# Substitutions in a minibinder against a T9SS C-terminal target domain-containing protein

The binder covers a surface with two parts: a face of beta strands bearing threonine, tyrosine and arginine side chains, and an adjacent helical stretch rich in alanine. This surface belongs to a T9SS C-terminal target domain-containing protein from Hymenobacter rubripertinctus, and the sequence used may be one domain of it.

Target sequence: MGRTVQVPGCQGYYFTVYPNPAQEEVTVASQSAAARLTEARTTVASDFDVTLYNGQGKALRQGRSQNGQLRLNLRGLRPGLYQIRARQGNKWENHQLQITQ

Starting minibinder, 92 residues: SNHNLENMNLEDFHNAMVAALAKDKGAARQLEAAADAGDMDRGFEILRKLGAKYGLSPKEVRRNIQIHRMALSPAQQKALFKVMLRKAKKLQ

A model of the two together, with the target as the first chain:
């Protein structure tokens, strides 16, 4: 199986969401924050906003990254399927997140 | 008890690995060999073992490794290892 060629935009390449499934916490990190560490630079990564939505589209949790990374608290949420939207200026992605026990 | 970074961001992880590589020439040689061979899975396994050896939280090390694997291309992963090794040499 060959690799799929990826194109910019809504295809999930600006942000990483880990772990998935998640329990008490999920990390959202920008690709650029990770990439900067490969260049021996000490610059600060640009930050982004994150909103967690339930399956009905209600916003339940929100945060802003620090140095291109956010650890979002999931405590108190029922197990199920959720959506994470990460936005940095005109770049945005939605990620499906499964929350378990 | 051990020194443990329970909330390591990407920069904390990077700096912790650099410090550990500076103290562990064997691990540094192994990481360089893995990077030169293009064996990124082995490179990250060396970092995981190094974190365990030097008392870093296994959960935080795993989280940071997985973020790097997911966010970086293989070429960027190799570059990451090379940067860590270069910085570690400066600490020696």
């Amino acid at each position: 199986m060959g690799r799929t060629v990826q194109v910019p935009g809504c295809q999930g390449y600006y942000f990483t969401v880990y772990p998935n499934p998640a329990q008490e916490e999920v990390t959202v990190a920008s690709q650029s924050a990770a990439a900067r560490l490969t260049e021996a630079r000490t610059t600060v990564a640009s930050d982004f906003d994150v909103t967690l939505y339930n399956g009905q589209g209600k916003a339940l949790r929100q945060g802003r990254s620090q140095n291109g990374q956010l650890r979002l608290n999931l405590r108190g949420l029922r197990p199920g399927l959720y959506q994470i939207r990460a936005r940095q200026g005109n770049k945005w992605e939605n990620h499906q997140l499964q929350i378990t026990q | 008890s051990n020194h443990n970074l329970e909330n390591m961001n990407l920069e904390d992880f990077h700096n912790a690995m650099v410090a550990a590589l500076a103290k562990d020439k064997g691990a540094a040689r192994q990481l360089e060999a893995a990077a030169d061979a293009g064996d990124m899975d082995r490179g990250f396994e060396i970092l995981r073992k190094l974190g365990a050896k030097y008392g870093l939280s296994p959960k935080e090390v795993r989280r940071n490794i997985q973020i790097h694997r997911m966010a970086l291309s293989p070429a960027q992963q190799k570059a990451l290892f090379k940067v860590m090794l270069r910085k570690a040499k400066k600490l020696q």

In the starting design, binder helix 4 lies across the target's T16, Y18, T27 and R71. Binder helices 1 and 5 and the loop residue L72 meet the target's helix between A33 and T38. All structures and effects described here are computed by comparing predicted interfaces, and none is measured. Each step changes the binder and is judged against the best design so far.

## Helix 4 and the surrounding scaffold

Step 1 introduces E60R/L72W, and predicted binding is far weaker. In the starting design, E60 on helix 4 forms a salt bridge with the target's R71, while L72 rests against the target's A34, A35 and T38. The variant has no reliable pose. Charge repulsion and crowding by tryptophan are both plausible causes, but this step cannot separate them. The pair is discarded.

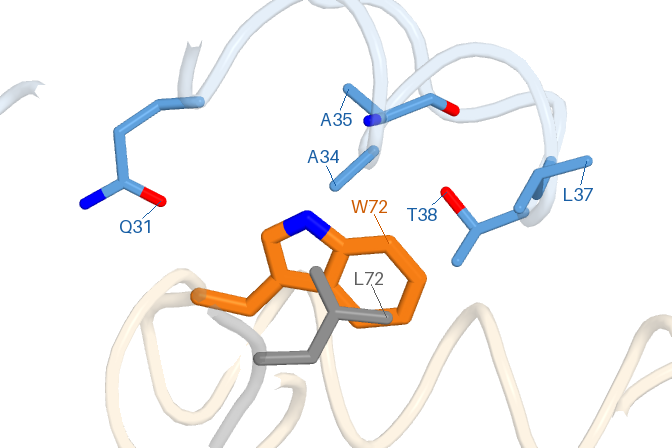
L72W beside the target's A34, A35 and T38, with the old side chain in gray, the new one in orange and target residues in blue. Each close-up shows one of several predicted models, with close polar atoms joined by dashes; some don't hold up in repeat predictions, and the text doesn't count them.

Step 2, L5S/G51A, is predicted to strengthen binding. Neither position, in the amino-terminal loop or in helix 3, touches the target consistently before or after. Elsewhere, binder L10 gains packing and a backbone hydrogen bond with the target's Q69. Alanine favors helices more than glycine does, so the effect may be structural, though neither substitution can be credited alone. This becomes the best design so far.

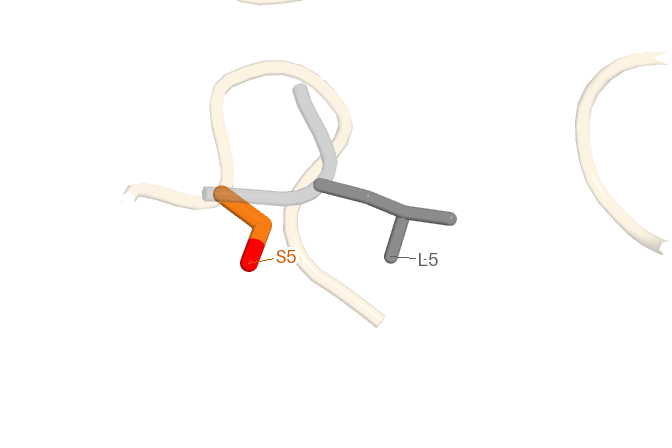
L5S, with no target residue close enough to be drawn.

With R63I in step 3, predicted binding is about the same. R63 on helix 4 packs against the target's Y18 and R71, bringing like charges together. Isoleucine keeps that packing without the charge and also touches target T27. Binder K59 gains a salt bridge with target E25 but nears R71, and binder L10 leaves target Q69. These changes may offset one another, and R63 is retained.

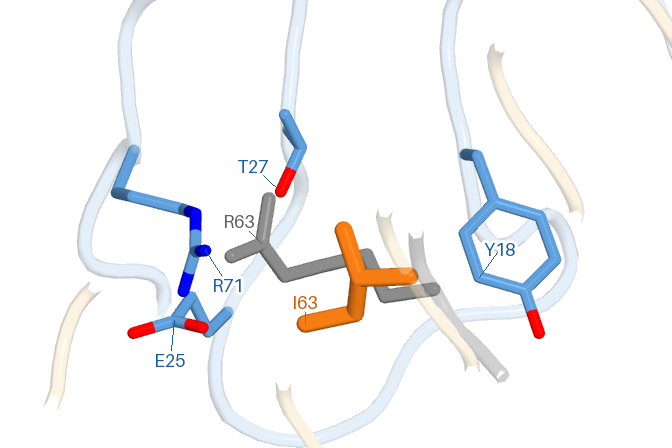
R63I among the target's Y18, E25, T27 and R71.

The step 4 variant, Q76A/V83L, is far less likely to bind, by the model. Both positions lie on helix 5, where Q76 grazes the target's Q31, A35 and T38, and V83 sits against its T38 and E39. No dependable pose remains to show which substitution is responsible, and neither is kept.

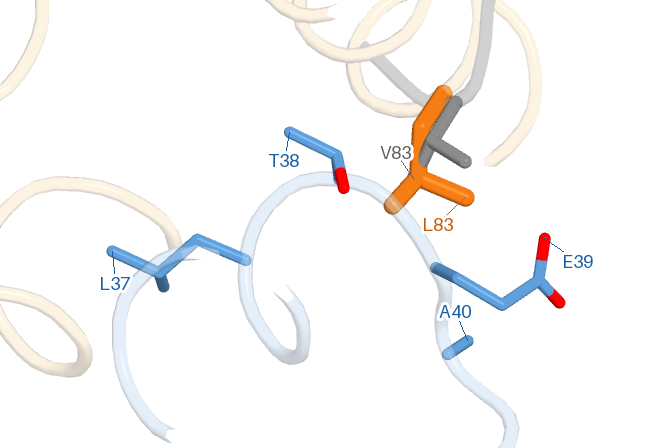
V83L near the target's L37, T38, E39 and A40.

## The amino-terminal loop and helix 1

Step 5 makes E6R, which leaves predicted binding essentially unchanged. The backbone of E6 forms a hydrogen bond with the target's R71, whereas R6 has no persistent target contact. That bond therefore appears dispensable. The substitution is not adopted.

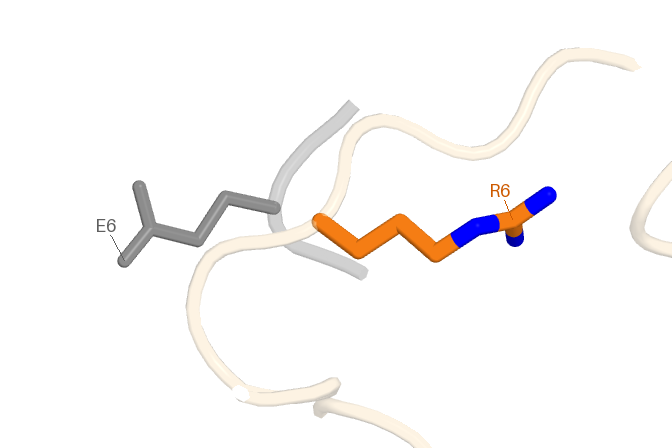
E6R, with no target residue near enough to appear.

In step 6, H14K is predicted to weaken binding greatly. The histidine on helix 1 lies against the target's L37, and the lysine variant cannot be placed with confidence. A flexible, charged side chain may cover a leucine less well than a compact ring does. H14 stays.

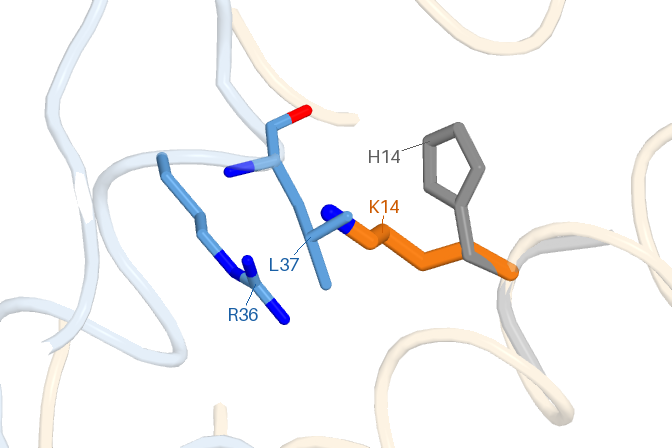
H14K, laid onto the earlier design's pose, beside the target's R36 and L37.

Step 7 tests M8E, and this variant is predicted to bind far more weakly. The loop methionine only brushes the target's R71. An acid near that arginine might seem suitable, yet the variant has no reliable pose. The faint original contact does not explain so large a loss, and M8 is kept.

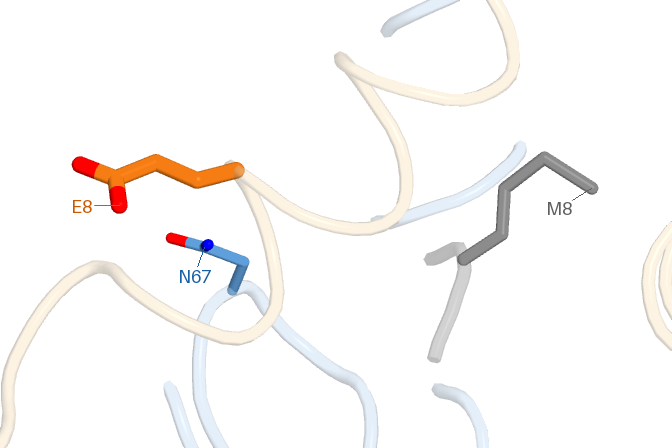
M8E, laid onto the earlier design's pose, near the target's N67.

## Contacts with the target's helix and strands

After L72A in step 8, predicted binding is much weaker. Leucine reaches from the loop after helix 4 to the target's A34, A35 and T38, while alanine holds none of these contacts. New packing between binder H68 and target L37 does not compensate. This patch of small side chains seems to need a nonpolar partner long enough to reach it, and L72 is retained.

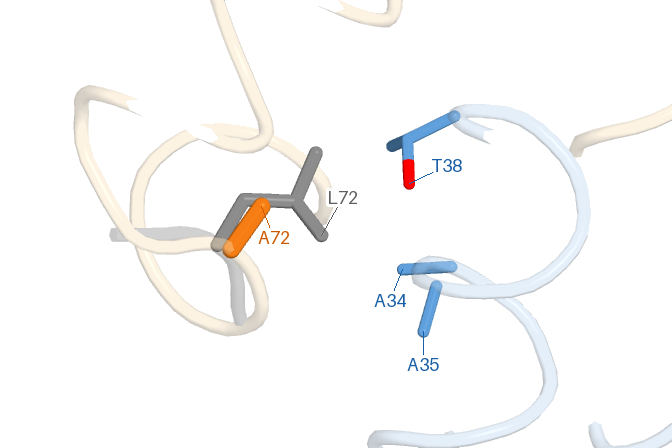
L72A opposite the target's A34, A35 and T38.

Step 9, E60K, makes the design far less likely to bind, by the model. Lysine replaces the acidic partner of the target's R71 with a like charge, and no trustworthy pose results. Together with step 1, this suggests that a positive residue is unwelcome here. E60 remains.

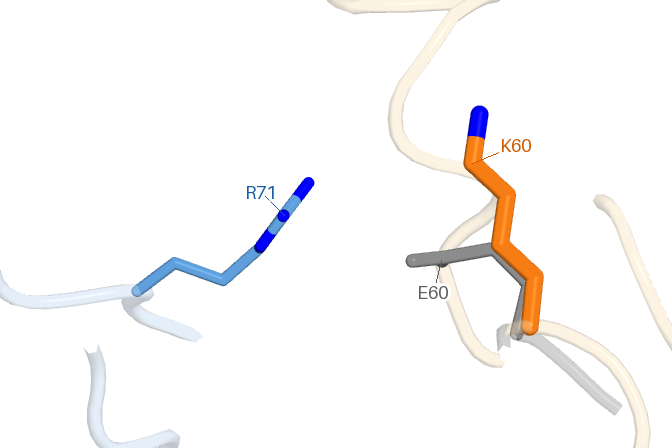
E60K facing the target's R71.

R63Q, in step 10, is predicted to weaken binding. Glutamine still touches the target's Y18 and forms a hydrogen bond with its T27, but no longer packs against its R71. Binder L10 also loses target Q69, as it does with R63I. Since arginine and isoleucine both lie against R71 and fare alike, that packing may matter more than removing the charge. The substitution is dropped.

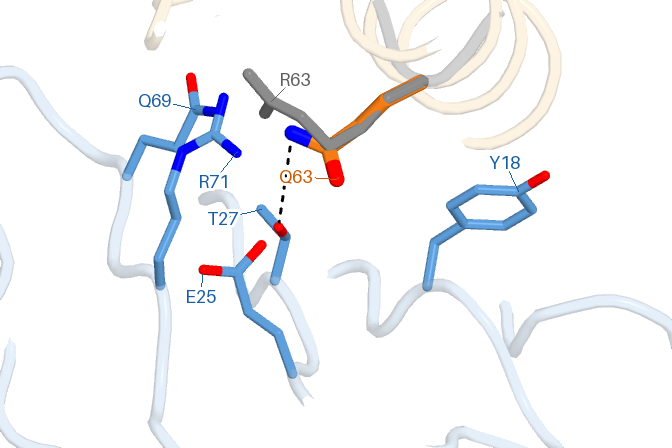
R63Q among the target's Y18, T27, Q69 and R71.

Step 11 introduces H14Y, and predicted binding is far weaker. Tyrosine packs against the target's L37 just as histidine does, but other contacts shift. Binder I67, A71 and V83 gain target A29, Q31 and A40, respectively, while binder L10 and V83 lose target Q69 and E39. The larger ring may displace the binder, although the contacts do not account for the size of the effect. Histidine, preferred to both lysine and tyrosine, is kept.

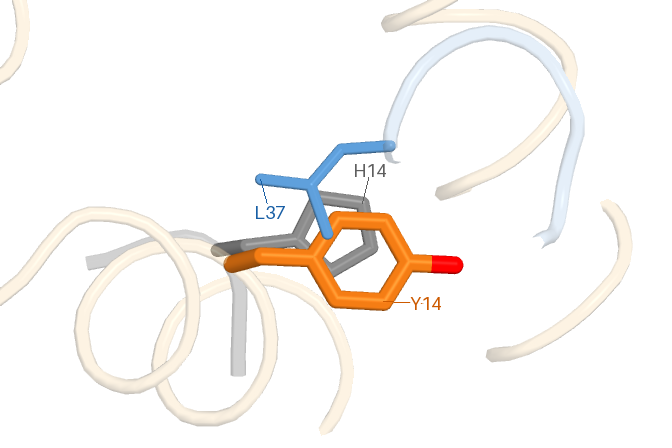
H14Y against the target's L37.

The Q66F/A71T variant of step 12 is predicted to bind much more weakly. On helix 4, Q66 packs against the target's Y18, and A71 lightly touches its T16, Q31 and A34. Both replacements add bulk, but without a credible pose their effects cannot be told apart here. The pair is set aside.

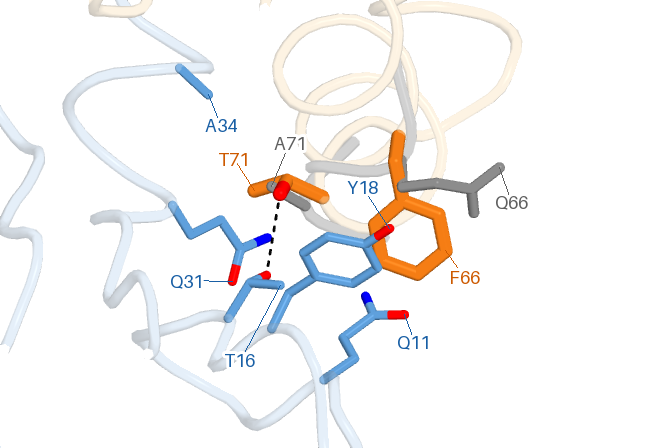
Q66F/A71T near the target's T16, Y18, Q31 and A34.

In step 13, E60W is predicted to weaken binding sharply. Tryptophan could in principle stack against the target's R71, but it cannot form the salt bridge, and the pose becomes uncertain. A neutral residue thus fares poorly as well as a positive one, which points to the lost carboxylate as the shared cause. E60 again stays.

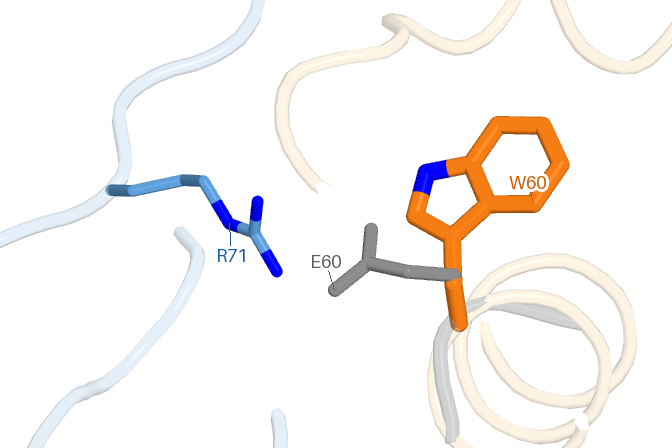
E60W, laid onto the earlier design's pose, beside the target's R71.

## Helices 4 and 5 beside the target's helix

Step 14 makes A71T alone, with no appreciable change in predicted binding. Threonine turns alanine's light contacts into a hydrogen bond with the target's T16 and packing against its Q31 and A34. Binder E11 gains target L37, while binder V83 loses target E39. The tolerance of threonine suggests that the loss in step 12 comes from Q66F, alone or in combination. A71 is retained.

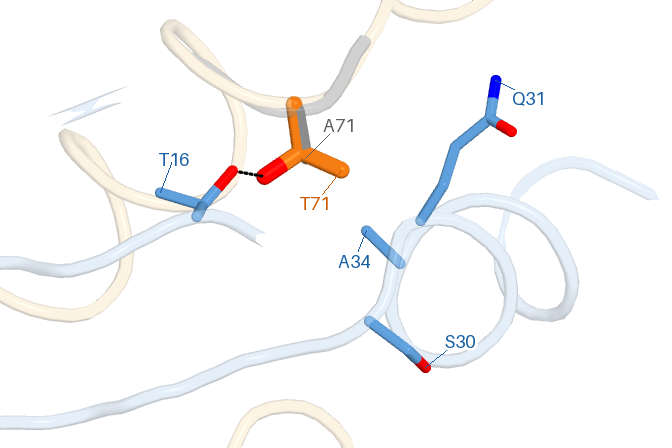
A71T among the target's T16, S30, Q31 and A34.

Predicted binding also holds steady with A79K in step 15. Alanine and lysine at this helix 5 position both merely graze the target's T38, so the longer, charged side chain probably points toward solvent. It is not carried forward.

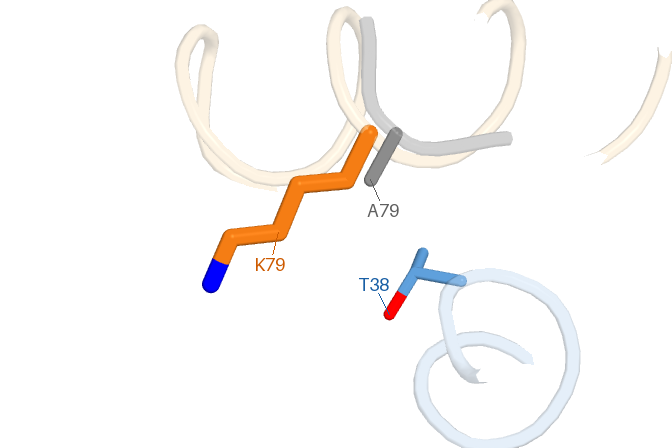
A79K near the target's T38.

Step 16, A71Q, gives far weaker predicted binding. Glutamine goes well beyond alanine's light touch, packing against the target's T16, Q31 and A34 and forming hydrogen bonds with T16 and the backbone of S30 and A34. Binder H68 gains target A34, and binder V83 loses target E39. The added contacts do not explain the decline; possibly a space that accepts threonine holds glutamine only with strain. Alanine stays.

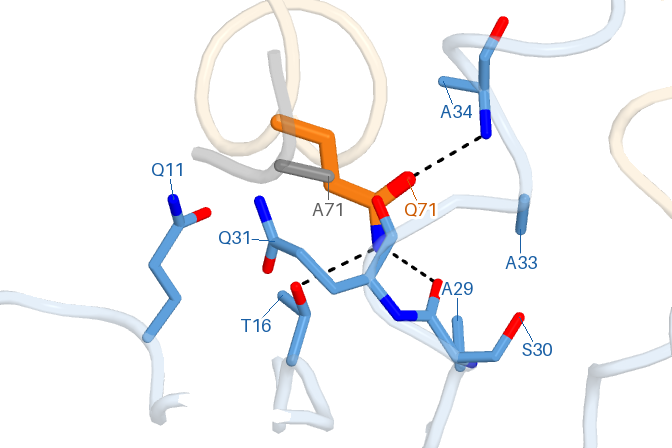
A71Q among the target's T16, S30, Q31 and A34.

With H68L in step 17, the design is predicted to bind more tightly. Histidine on helix 4 only skims the target's L37, whereas leucine packs against its A34. Binder R63 also gains packing against target T27. An aliphatic side chain plausibly suits the methyl group of A34 better than a polar ring does. This becomes the best design so far.

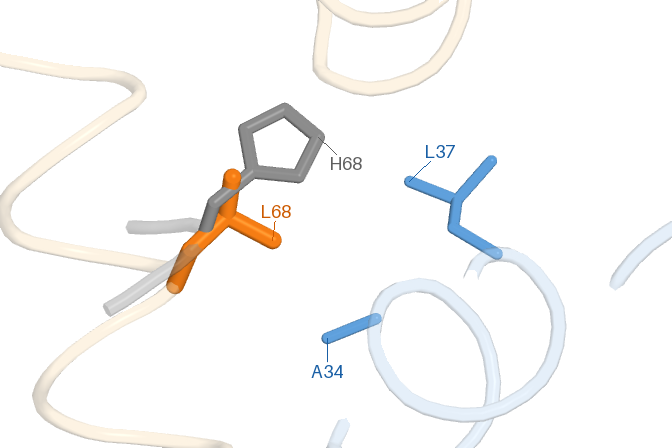
H68L beside the target's A34 and L37.

Step 18 introduces V83M, and predicted binding is about the same. Methionine keeps valine's contacts with the target's T38 and E39 and extends to its A40. Binder A79 gains packing against target T38 while binder L72 loses it, so the changes may cancel. V83 is retained.

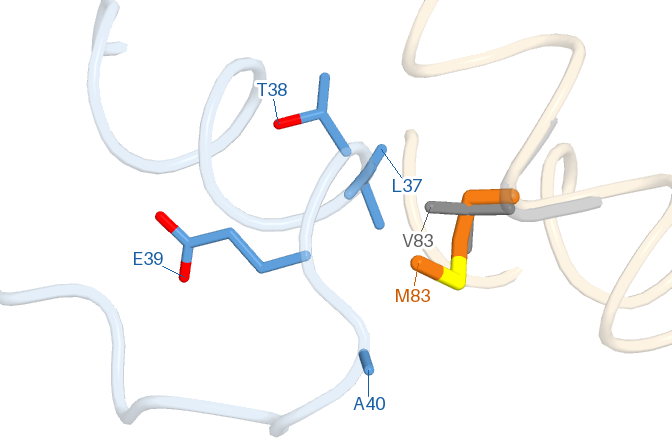
V83M along the target's T38, E39 and A40.

## What the target wants from a binder

The best design overall carries L5S/G51A/H68L. It has a confidently modelled interface and is predicted to bind far more tightly than the starting design.

Final sequence: SNHNSENMNLEDFHNAMVAALAKDKGAARQLEAAADAGDMDRGFEILRKLAAKYGLSPKEVRRNIQILRMALSPAQQKALFKVMLRKAKKLQ

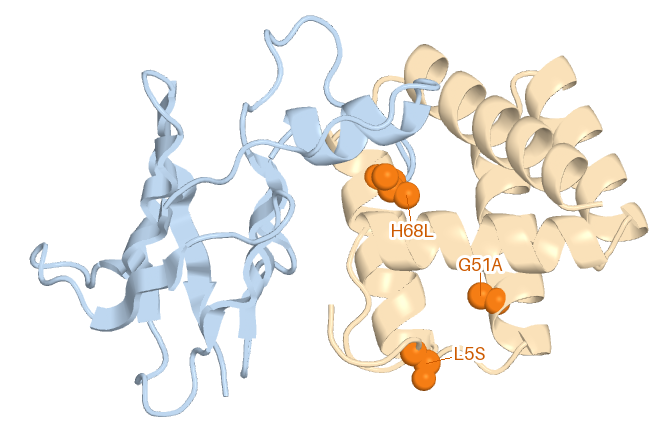
The whole final complex, with the target in pale blue, the binder in pale orange and side chains that differ from the start as orange spheres.

On the target's strands, the predictions favor an acid at binder position 60 to pair with target R71, and arginine or isoleucine at position 63 to lie across target Y18, T27 and R71. Binder Q66, I67 and M70 complete the cover of target T16, Y18 and T27, while binder N7 forms a hydrogen bond with target R71.

On the target's helix, they favor leucines at binder positions 68 and 72 against the patch around A34, and histidine at position 14 against target L37. Binder L10 and L80 add nonpolar packing, and binder E11 forms a salt bridge with target R36. Position 71 suits a small residue, alanine or threonine, and position 83 accepts valine or methionine. Away from the target, S5 and A51 are favored as a pair.

The predictions argue against removing the acid at position 60, shortening L72 to alanine, and placing lysine or tyrosine at 14, glutamate at 8, or glutamine at 63 or 71. Q76A/V83L and, probably, phenylalanine at 66 are also best avoided. Extra hydrogen bonds alone do not make a design better in these models, which appear to reward side chains that fit the available space while preserving the salt bridge to the target's R71.